# Shaping a nanobody interface against UPF0102 protein COW52_04010

The target is the bacterial UPF0102 protein COW52_04010, or possibly one domain of it: MHNLILGKIGERKAIRYLRKHGYVILTTNYRTPLGEIDIIAREENTLVFIEVKTRSNDGYGLPQEAVDRRKQHRLIRMAHAFLNDRGDQGMTCRFDVVAVLIGAAGRTREIELIRDAFVESSE

The starting binder was a nanobody of 122 residues, numbered here sequentially along the chain: QVQLQESGGGLVQAGGSLRLSCAAAGRTSSISIMGWFRQAPGKEREFVGTMLWRYGDAYYADSVKGRFIISRDNAKNTVYLQMNSLKPEDTAVYYCAAKRKISYATRDADYWGQGTQVTVSS

This is the structural model for those sequences.
Amino acid sequence: MHNLILGKIGERKAIRYLRKHGYVILTTNYRTPLGEIDIIAREENTLVFIEVKTRSNDGYGLPQEAVDRRKQHRLIRMAHAFLNDRGDQGMTCRFDVVAVLIGAAGRTREIELIRDAFVESSE
Amino acid sequence: QVQLQESGGGLVQAGGSLRLSCAAAGRTSSISIMGWFRQAPGKEREFVGTMLWRYGDAYYADSVKGRFIISRDNAKNTVYLQMNSLKPEDTAVYYCAAKRKISYATRDADYWGQGTQVTVSS
């Protein structure tokens, strides 16, 4: 399965899963000069910035959910831009990961939602 | 655990400039965002601008875009607000603020300075 197609399938499945679990999707593929945030959503009064990780693998488990430090820093900077564009008031923020394992014929084998996958740090 | 101290306020004529400073002390490694707010007599505290402490990305309220510039000196743990083309409506007490997280970009902060008065005469 081509990476672009796999990524779109994984994102679509992640959106569906998030809605089922009480998230309100605000935007997808939010682009900045620094890169792209896959999904921006709200869970109650929390603004959630979400990275989707997708793997197509019949013999292996979910993709690693960790977001490397360089990507974490870009996500923090992009989140700051988004918050200032909205003029957001009083919402807390969180960074989540949705890991999606896709099987034969594009069927979902497994989805895992990792809430609060990393936090802002000066280190 | 973080102390903020503003300086640089004063009286200036319309069209003039001032530079405010905000020195941070204490556990400054916990800071994610530095920001500036202002409050005129009888009004609500108003967002002026923010800067990501580590990266320097800055954002401004529409009322000050193009006139105000936030900068930093990480060696001194200090953020600055350069205020140009000042107008009488910029008269306010200016507050430095700091956040440990990027939430609350416009209204709230974890730490506040005591404020410095800026008065712009016509």

The site considered here spans a helical face of the target (H73 to N84), a loop (D88 to T92), nearby strand residues including C93 and F95, and the C-terminal tail (E120 to E123). All structures and binding outcomes below were computed, and none was measured in an assay.

Each variant was made from the parent sequence, meaning the best design up to that point, and compared with it. Changes always refer to the binder, whose three binding loops are CDR1, CDR2 and CDR3.

## The binding loops and the target's tail

The first variant combined Y55→S + Y59→F in CDR2. The starting binder could not be placed reliably on the target, so neither tyrosine had known partners. Predicted affinity decreased, and the placement stayed uncertain. Losing a ring at one position and a hydroxyl at the other may have removed useful surface, but no contacts were available to test that idea.

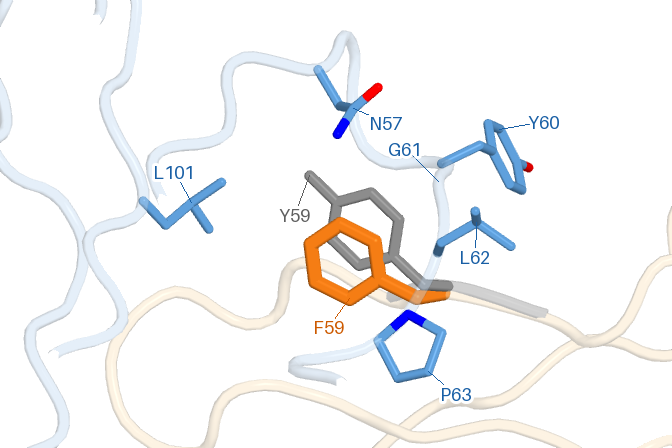
Y59→F near target Y60, L62 and P63, with the old binder overlaid on the new pose and the old side chain in gray, the new one in orange and target residues in blue. Here and below, any dashes link polar atoms that lie close in one sampled model; some don't hold up in repeat predictions, and the text doesn't count them.

In CDR3, S103→Q + R107→L replaced two more residues without assignable contacts. Predicted affinity was essentially unchanged, and the starting sequence was retained. With neither complex well defined, this said little about either position.

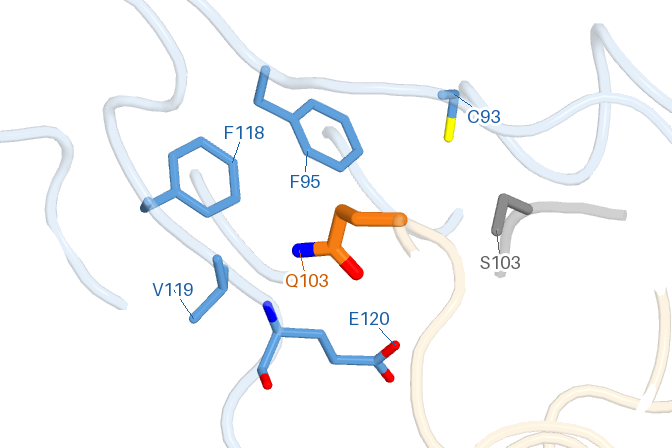
S103→Q near target C93, F95 and E120, with the old binder overlaid on the new pose.

S32→D + D57→S added a negative charge to CDR1 and removed one from CDR2, again at positions with unknown partners. The pair decreased predicted affinity and was discarded. The binding mode remained unresolved, leaving the cause open.

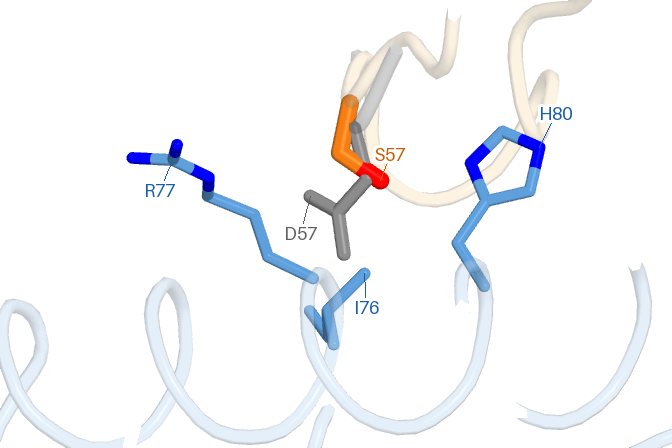
D57→S near target I76, R77 and H80, with the old binder overlaid on the new pose.

K101→S shortened a CDR3 lysine that likewise had no established contact. Predicted affinity increased, and the variant became the parent sequence. The binder now had a credible position on the target, with S101 just grazing target E120. So faint a contact hardly explains the gain; perhaps the long, flexible lysine had hindered the loop's approach.

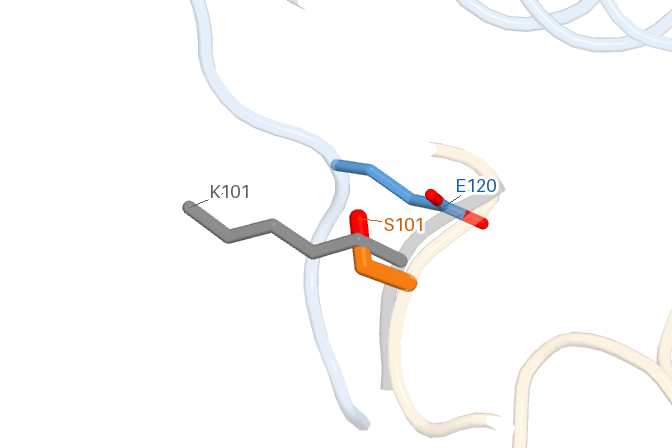
K101→S beside target E120.

Next came S29→W + T50→I. In CDR1, S29 had brushed target S122 and E123, while T50 in CDR2 had formed a hydrogen bond to target H80. There was a large decrease in predicted affinity, and the parent sequence stood. The variant no longer had a dependable placement. Isoleucine cannot supply threonine's hydrogen bond, and tryptophan may have crowded the tail; either could have been responsible.

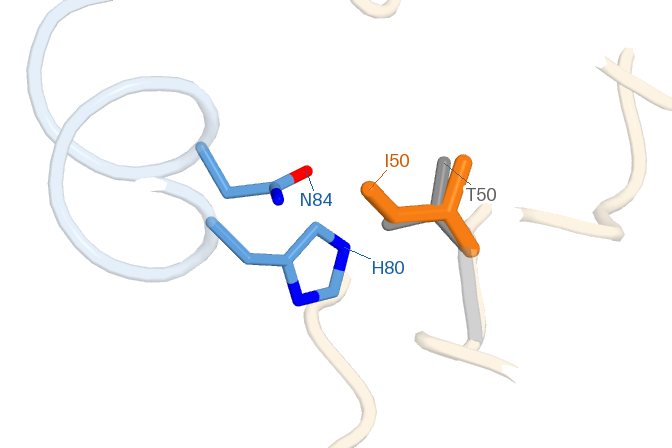
T50→I near target H80 and N84, with the variant overlaid on the earlier pose.

## The helical face

S32→L + A105→I introduced larger hydrophobic side chains. S32 had been hydrogen-bonded to target E120, and A105 in CDR3 had rested against target G90. Predicted affinity increased, so both changes were carried forward.

L32 lay against target I76 and E120, while I105 met H80 and L83 on the helix. Binder Y104 also gained contact with target G90 and M91, and binder R107 with D88. Covering nonpolar parts of the helix probably outweighed the lost hydrogen bond, although the two changes could not be credited separately.

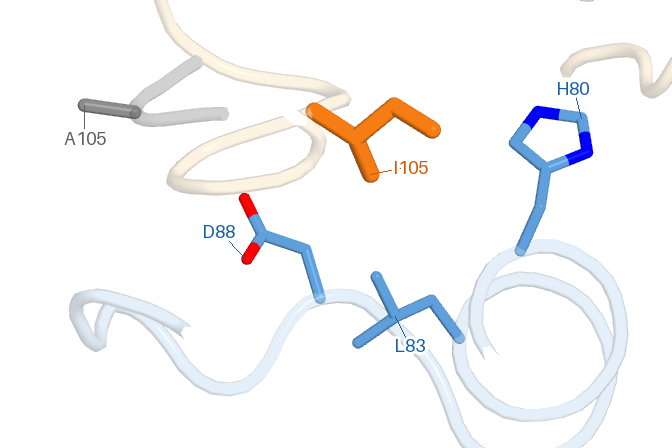
A105→I near target H80, L83 and D88, with the old binder overlaid on the new pose.

The following variant carried L52→Y + T106→R. L52 in CDR2 had leaned on target R77 and H80, and T106 in CDR3 on target D88. Together the changes increased predicted affinity, giving a new parent sequence.

Y52 packed against target I76 and R77 and formed a hydrogen bond to H73, while R106 formed one to N84. Binder I33 and R54 gained contact with H80 and H73, respectively, though L32 left I76 and Y55 lost its bond to H73. Tyrosine offers a broad ring with a polar tip, and arginine a long reach, so the pair plausibly secured both ends of this face.

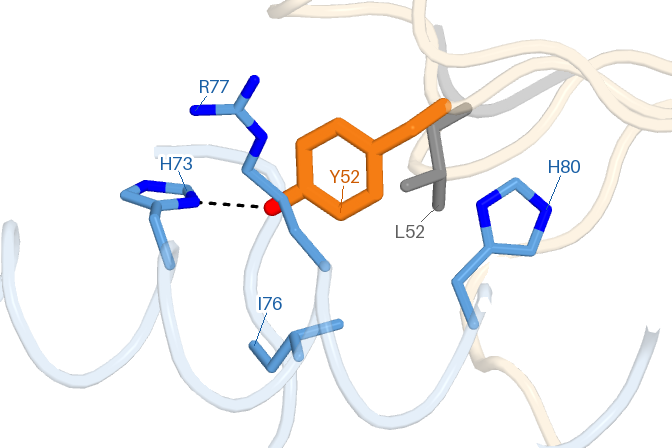
L52→Y among target H73, I76, R77 and H80.

## The strand edge and the adjoining helix

S103→G + Y104→R altered neighbouring CDR3 residues. S103 had touched target T92 and formed a hydrogen bond to the backbone of C93, while Y104 had covered G90, M91 and T92. Predicted affinity decreased sharply, and the pair was rejected. The complex became too uncertain to assign contacts. Glycine lacks serine's hydroxyl and makes a loop more flexible, but this variant alone could not separate that effect from the loss of the tyrosine.

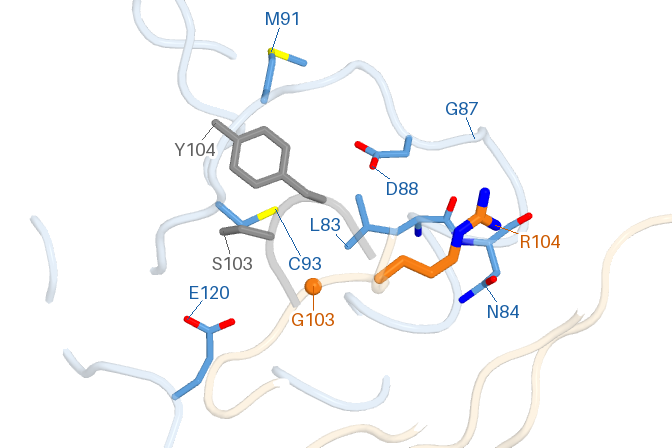
S103→G + Y104→R near target D88, M91 and C93, with the variant overlaid on the earlier pose.

S103→G + D108→K paired the same change at the T92 and C93 contact with a charge reversal at a CDR3 position that had no persistent partner. The decrease in predicted affinity was large, so the parent sequence was kept.

G103 only skimmed target L83 and D88, and K108 found no lasting contact. Elsewhere, binder I33 and T50 lost packing against H80, and Y52 shifted toward H80 as Y55 took over its bond to H73. Loosening CDR3 may have disturbed the seating of all three loops.

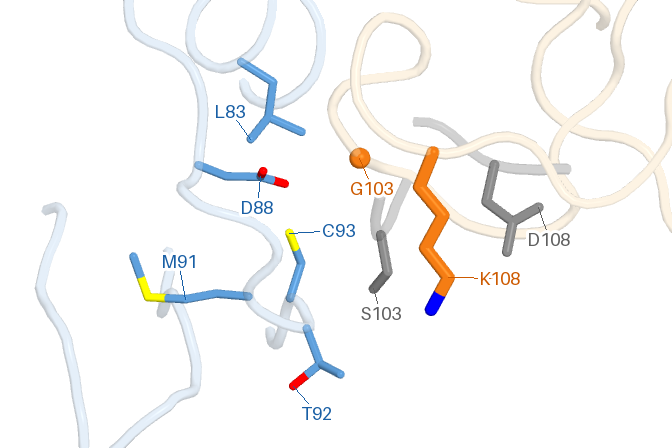
S103→G + D108→K with target L83, D88, T92 and C93.

Y59→N changed a single CDR2 residue, whose ring had lain across target H80, A81 and N84. Predicted affinity decreased steeply, and the tyrosine stayed.

N59 formed hydrogen bonds to H80 and N84 and still touched N84, but it no longer packed against H80 or A81. Binder T50 also lost its packing against H80. New hydrogen bonds evidently did not replace the broad aromatic contact, perhaps because exposed polar groups can bond to water about as well as to each other.

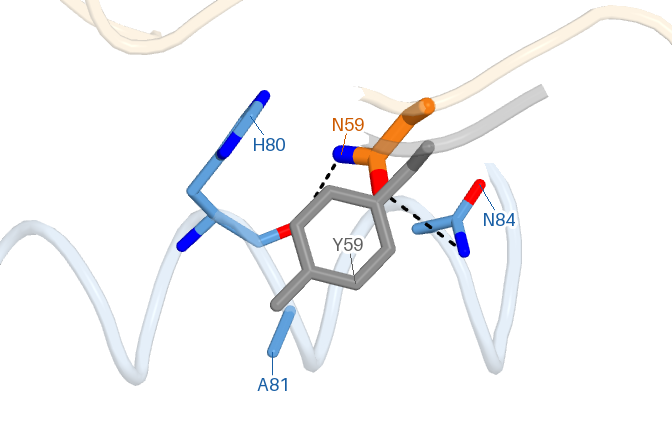
Y59→N beside target H80, A81 and N84.

S103→G + A109→P removed the serine that met target T92 and C93 and placed proline at a CDR3 position with no regular target contact. This variant showed a large decrease in predicted affinity and was set aside. G103 made only glancing contact with target L83, M91 and C93, and P109 stayed off the interface. Binder T50 lost packing against H80, and Y52 its bond to H73. Any stiffening from proline apparently failed to compensate.

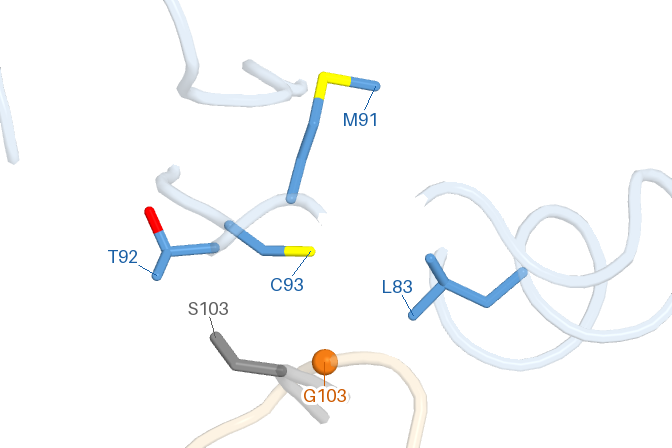
S103→G near target L83, M91, T92 and C93.

A58→T + S103→G combined a CDR2 position lacking a stable partner with the serine bonded to target C93. Predicted affinity again decreased greatly, leaving the parent sequence in place.

T58 gained no consistent contact, and G103 only just reached C93. Binder L32 picked up target S121 and S122, and Y52 traded its bond to H73 for contact with H80, which I33 and T50 stopped packing against. S103→G was never tested alone, but its recurring losses with different companions suggested that the serine helped hold CDR3 at the strand edge.

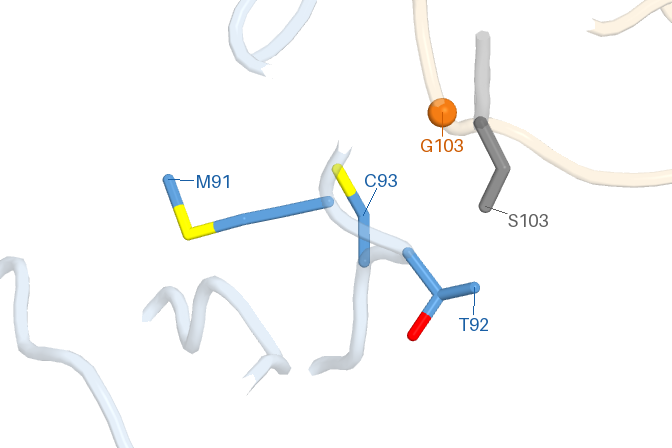
S103→G near target M91, T92 and C93.

## The flanks of the site

L32→F + Y52→A enlarged one side chain and shortened another. L32 had contacted target E120; Y52 had bonded to H73 and covered I76 and R77. Predicted affinity decreased, and neither change was kept.

F32 reached both I76 and E120, but A52 made only slight contact with H80. Binder Y55 regained its bond to H73, while S29 lost its bond to S122, T50 its packing against H80, and R54 its contact with H73. Removing the tyrosine probably left a gap over the helix, though phenylalanine may also have contributed.

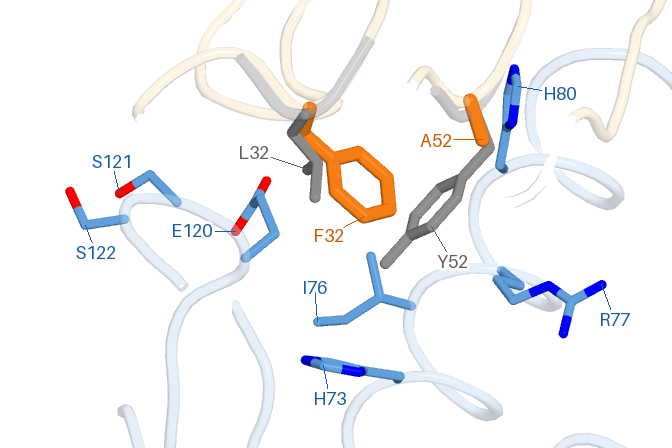
L32→F + Y52→A with target H73, I76, R77, H80 and E120.

Y104→R, on its own, replaced the ring lying along target G90, M91 and T92. Predicted affinity stayed about level, and the parent sequence was retained.

R104 touched G90, bonded to its backbone and formed a backbone-to-backbone hydrogen bond with M91. Binder R106 also reached target Q89. These contacts seemed to make up for the ring. The result strengthened the case that glycine had driven the earlier loss with S103→G + Y104→R.

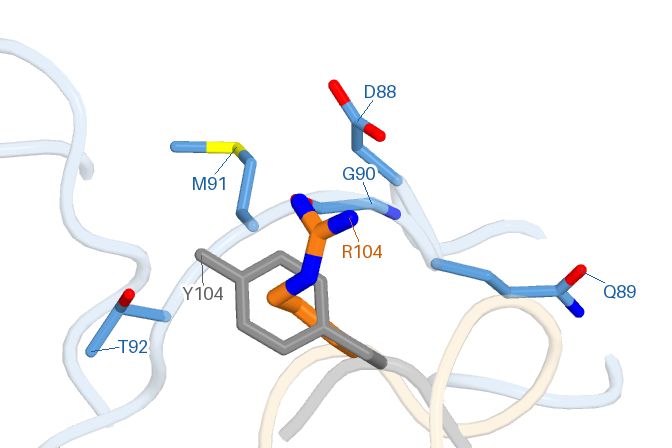
Y104→R along target D88, Q89, G90, M91 and T92.

In Y55→W + Y104→E, the first tyrosine had rested on target H73 and R77, and the second on G90 through T92. A large decrease in predicted affinity followed, and both tyrosines were kept.

W55 contacted R77 but not H73. E104 touched G90 and made backbone-to-backbone hydrogen bonds with Q89 and M91. Since arginine had been tolerated at 104, an acid may have been unfavorable near target D88, but the lost H73 contact was another possible cause.

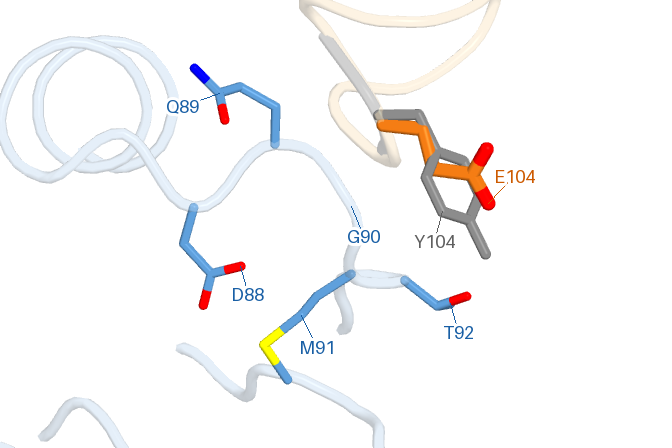
Y104→E along target D88, Q89, G90, M91 and T92.

S29→T + L32→F added bulk to CDR1, where the backbone of S29 had bonded to target S122 and L32 had touched E120. Predicted affinity decreased by a wide margin, and the variant was dropped.

T29 lost the bond and only brushed target S121 through E123, while F32 lay against E120 and S121. Binder I33 and T50 both lost packing against H80. Extra bulk beside the tail may have shifted the binder on the helix, with neither change isolated as the cause.

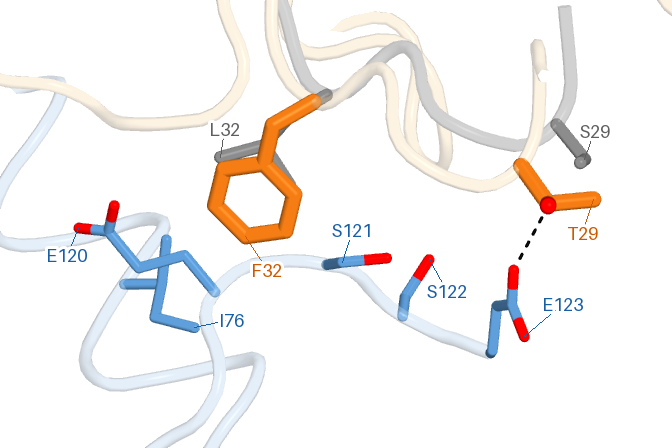
S29→T + L32→F near target I76 and tail residues E120 to E123.

## The surface around H80 and L83

Y59→H + I105→M changed residues on either side of target H80. Y59 had covered H80, A81 and N84; I105 had contacted H80 and L83, with its backbone bonded to D88. Predicted affinity decreased, so the parent sequence remained.

Both replacements kept the same packing partners, but M105 lacked the bond to D88. Binder T50 lost packing against H80 and I102 against A79, while Y104 exchanged packing against T92 for hydrogen bonds to M91 and T92. A smaller ring and a more flexible chain may have fitted the same surface less snugly.

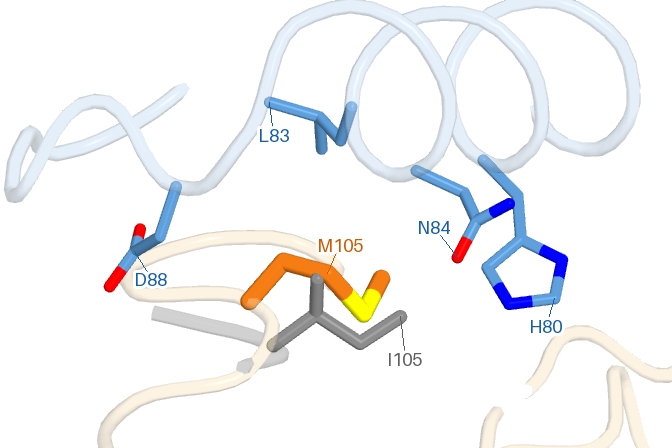
I105→M near target H80, L83, N84 and D88.

S101→H + I105→V replaced the serine that grazed target E120 and the isoleucine that touched H80 and L83 and bonded through its backbone to D88. Predicted affinity increased, and both changes were adopted.

H101 made fuller contact with E120. V105 still packed against H80 and L83, though without the bond to D88, and binder Y104 and R106 gained packing against D88 and N84, respectively. Histidine may offer more surface than serine without lysine's length, while compact valine may have let CDR3 settle closer. Their separate contributions remained unknown.

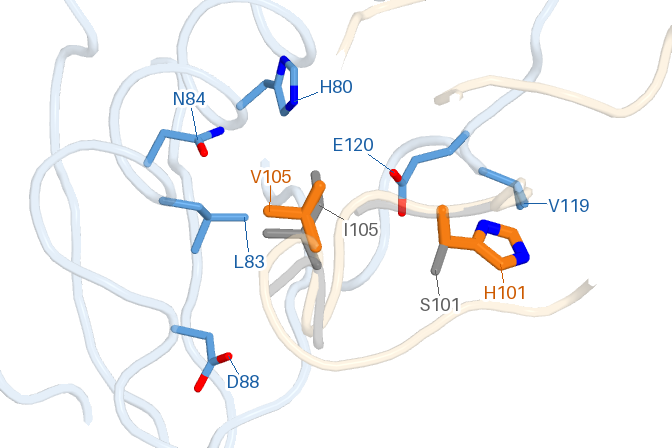
S101→H + I105→V with target H80, L83, N84, D88 and E120.

## The assembled interface

That variant was the best design overall: QVQLQESGGGLVQAGGSLRLSCAAAGRTSSILIMGWFRQAPGKEREFVGTMYWRYGDAYYADSVKGRFIISRDNAKNTVYLQMNSLKPEDTAVYYCAAKRHISYVRRDADYWGQGTQVTVSS

It differed from the start by S32→L + L52→Y + K101→H + A105→V + T106→R. Its predicted affinity was far higher, and its interface was modelled with confidence.

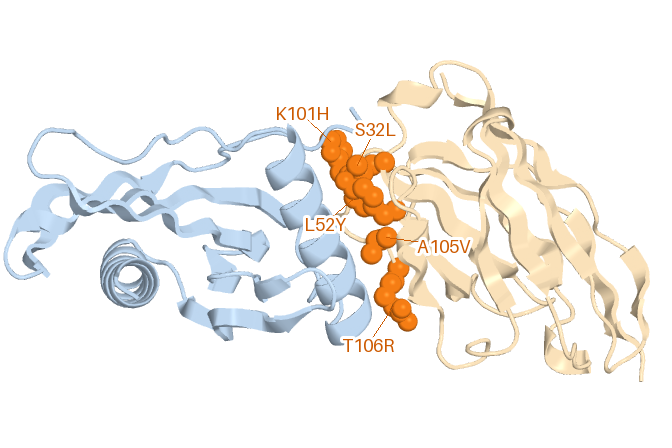
The whole final complex, with the target in pale blue, the binder in pale orange and the side chains that differ from the start as orange spheres.

## What this target wants from a binder

On the helix, the predictions favor broad coverage backed by polar contacts. Binder Y59 lay over target H80, A81 and N84, and Y52 and Y55 lay by H73 and R77. I33, T50 and a branched hydrophobic residue at 105 surrounded H80, while R106 bonded to N84.

Toward the strand and loop, they favor serine at binder position 103, bonded to the target's C93 backbone, and tyrosine or arginine at 104. Binder I102 covered target A79, L83, C93 and F95, and salt bridges joined binder D57 to target R77 and binder R107 to target D88, although none of these was tested alone. At the tail, the preferred arrangement had L32 and H101 against target E120 and a small serine at 29.

The clearest things to avoid, by these predictions, are asparagine in place of the ring at 59, glycine at 103 and lysine at 101. Added bulk at 29 or 32 beyond the final residues, isoleucine at 50, alanine at 52, tryptophan at 55, glutamate at 104, and histidine at 59 with methionine at 105 also warrant caution, though the evidence came only from paired changes.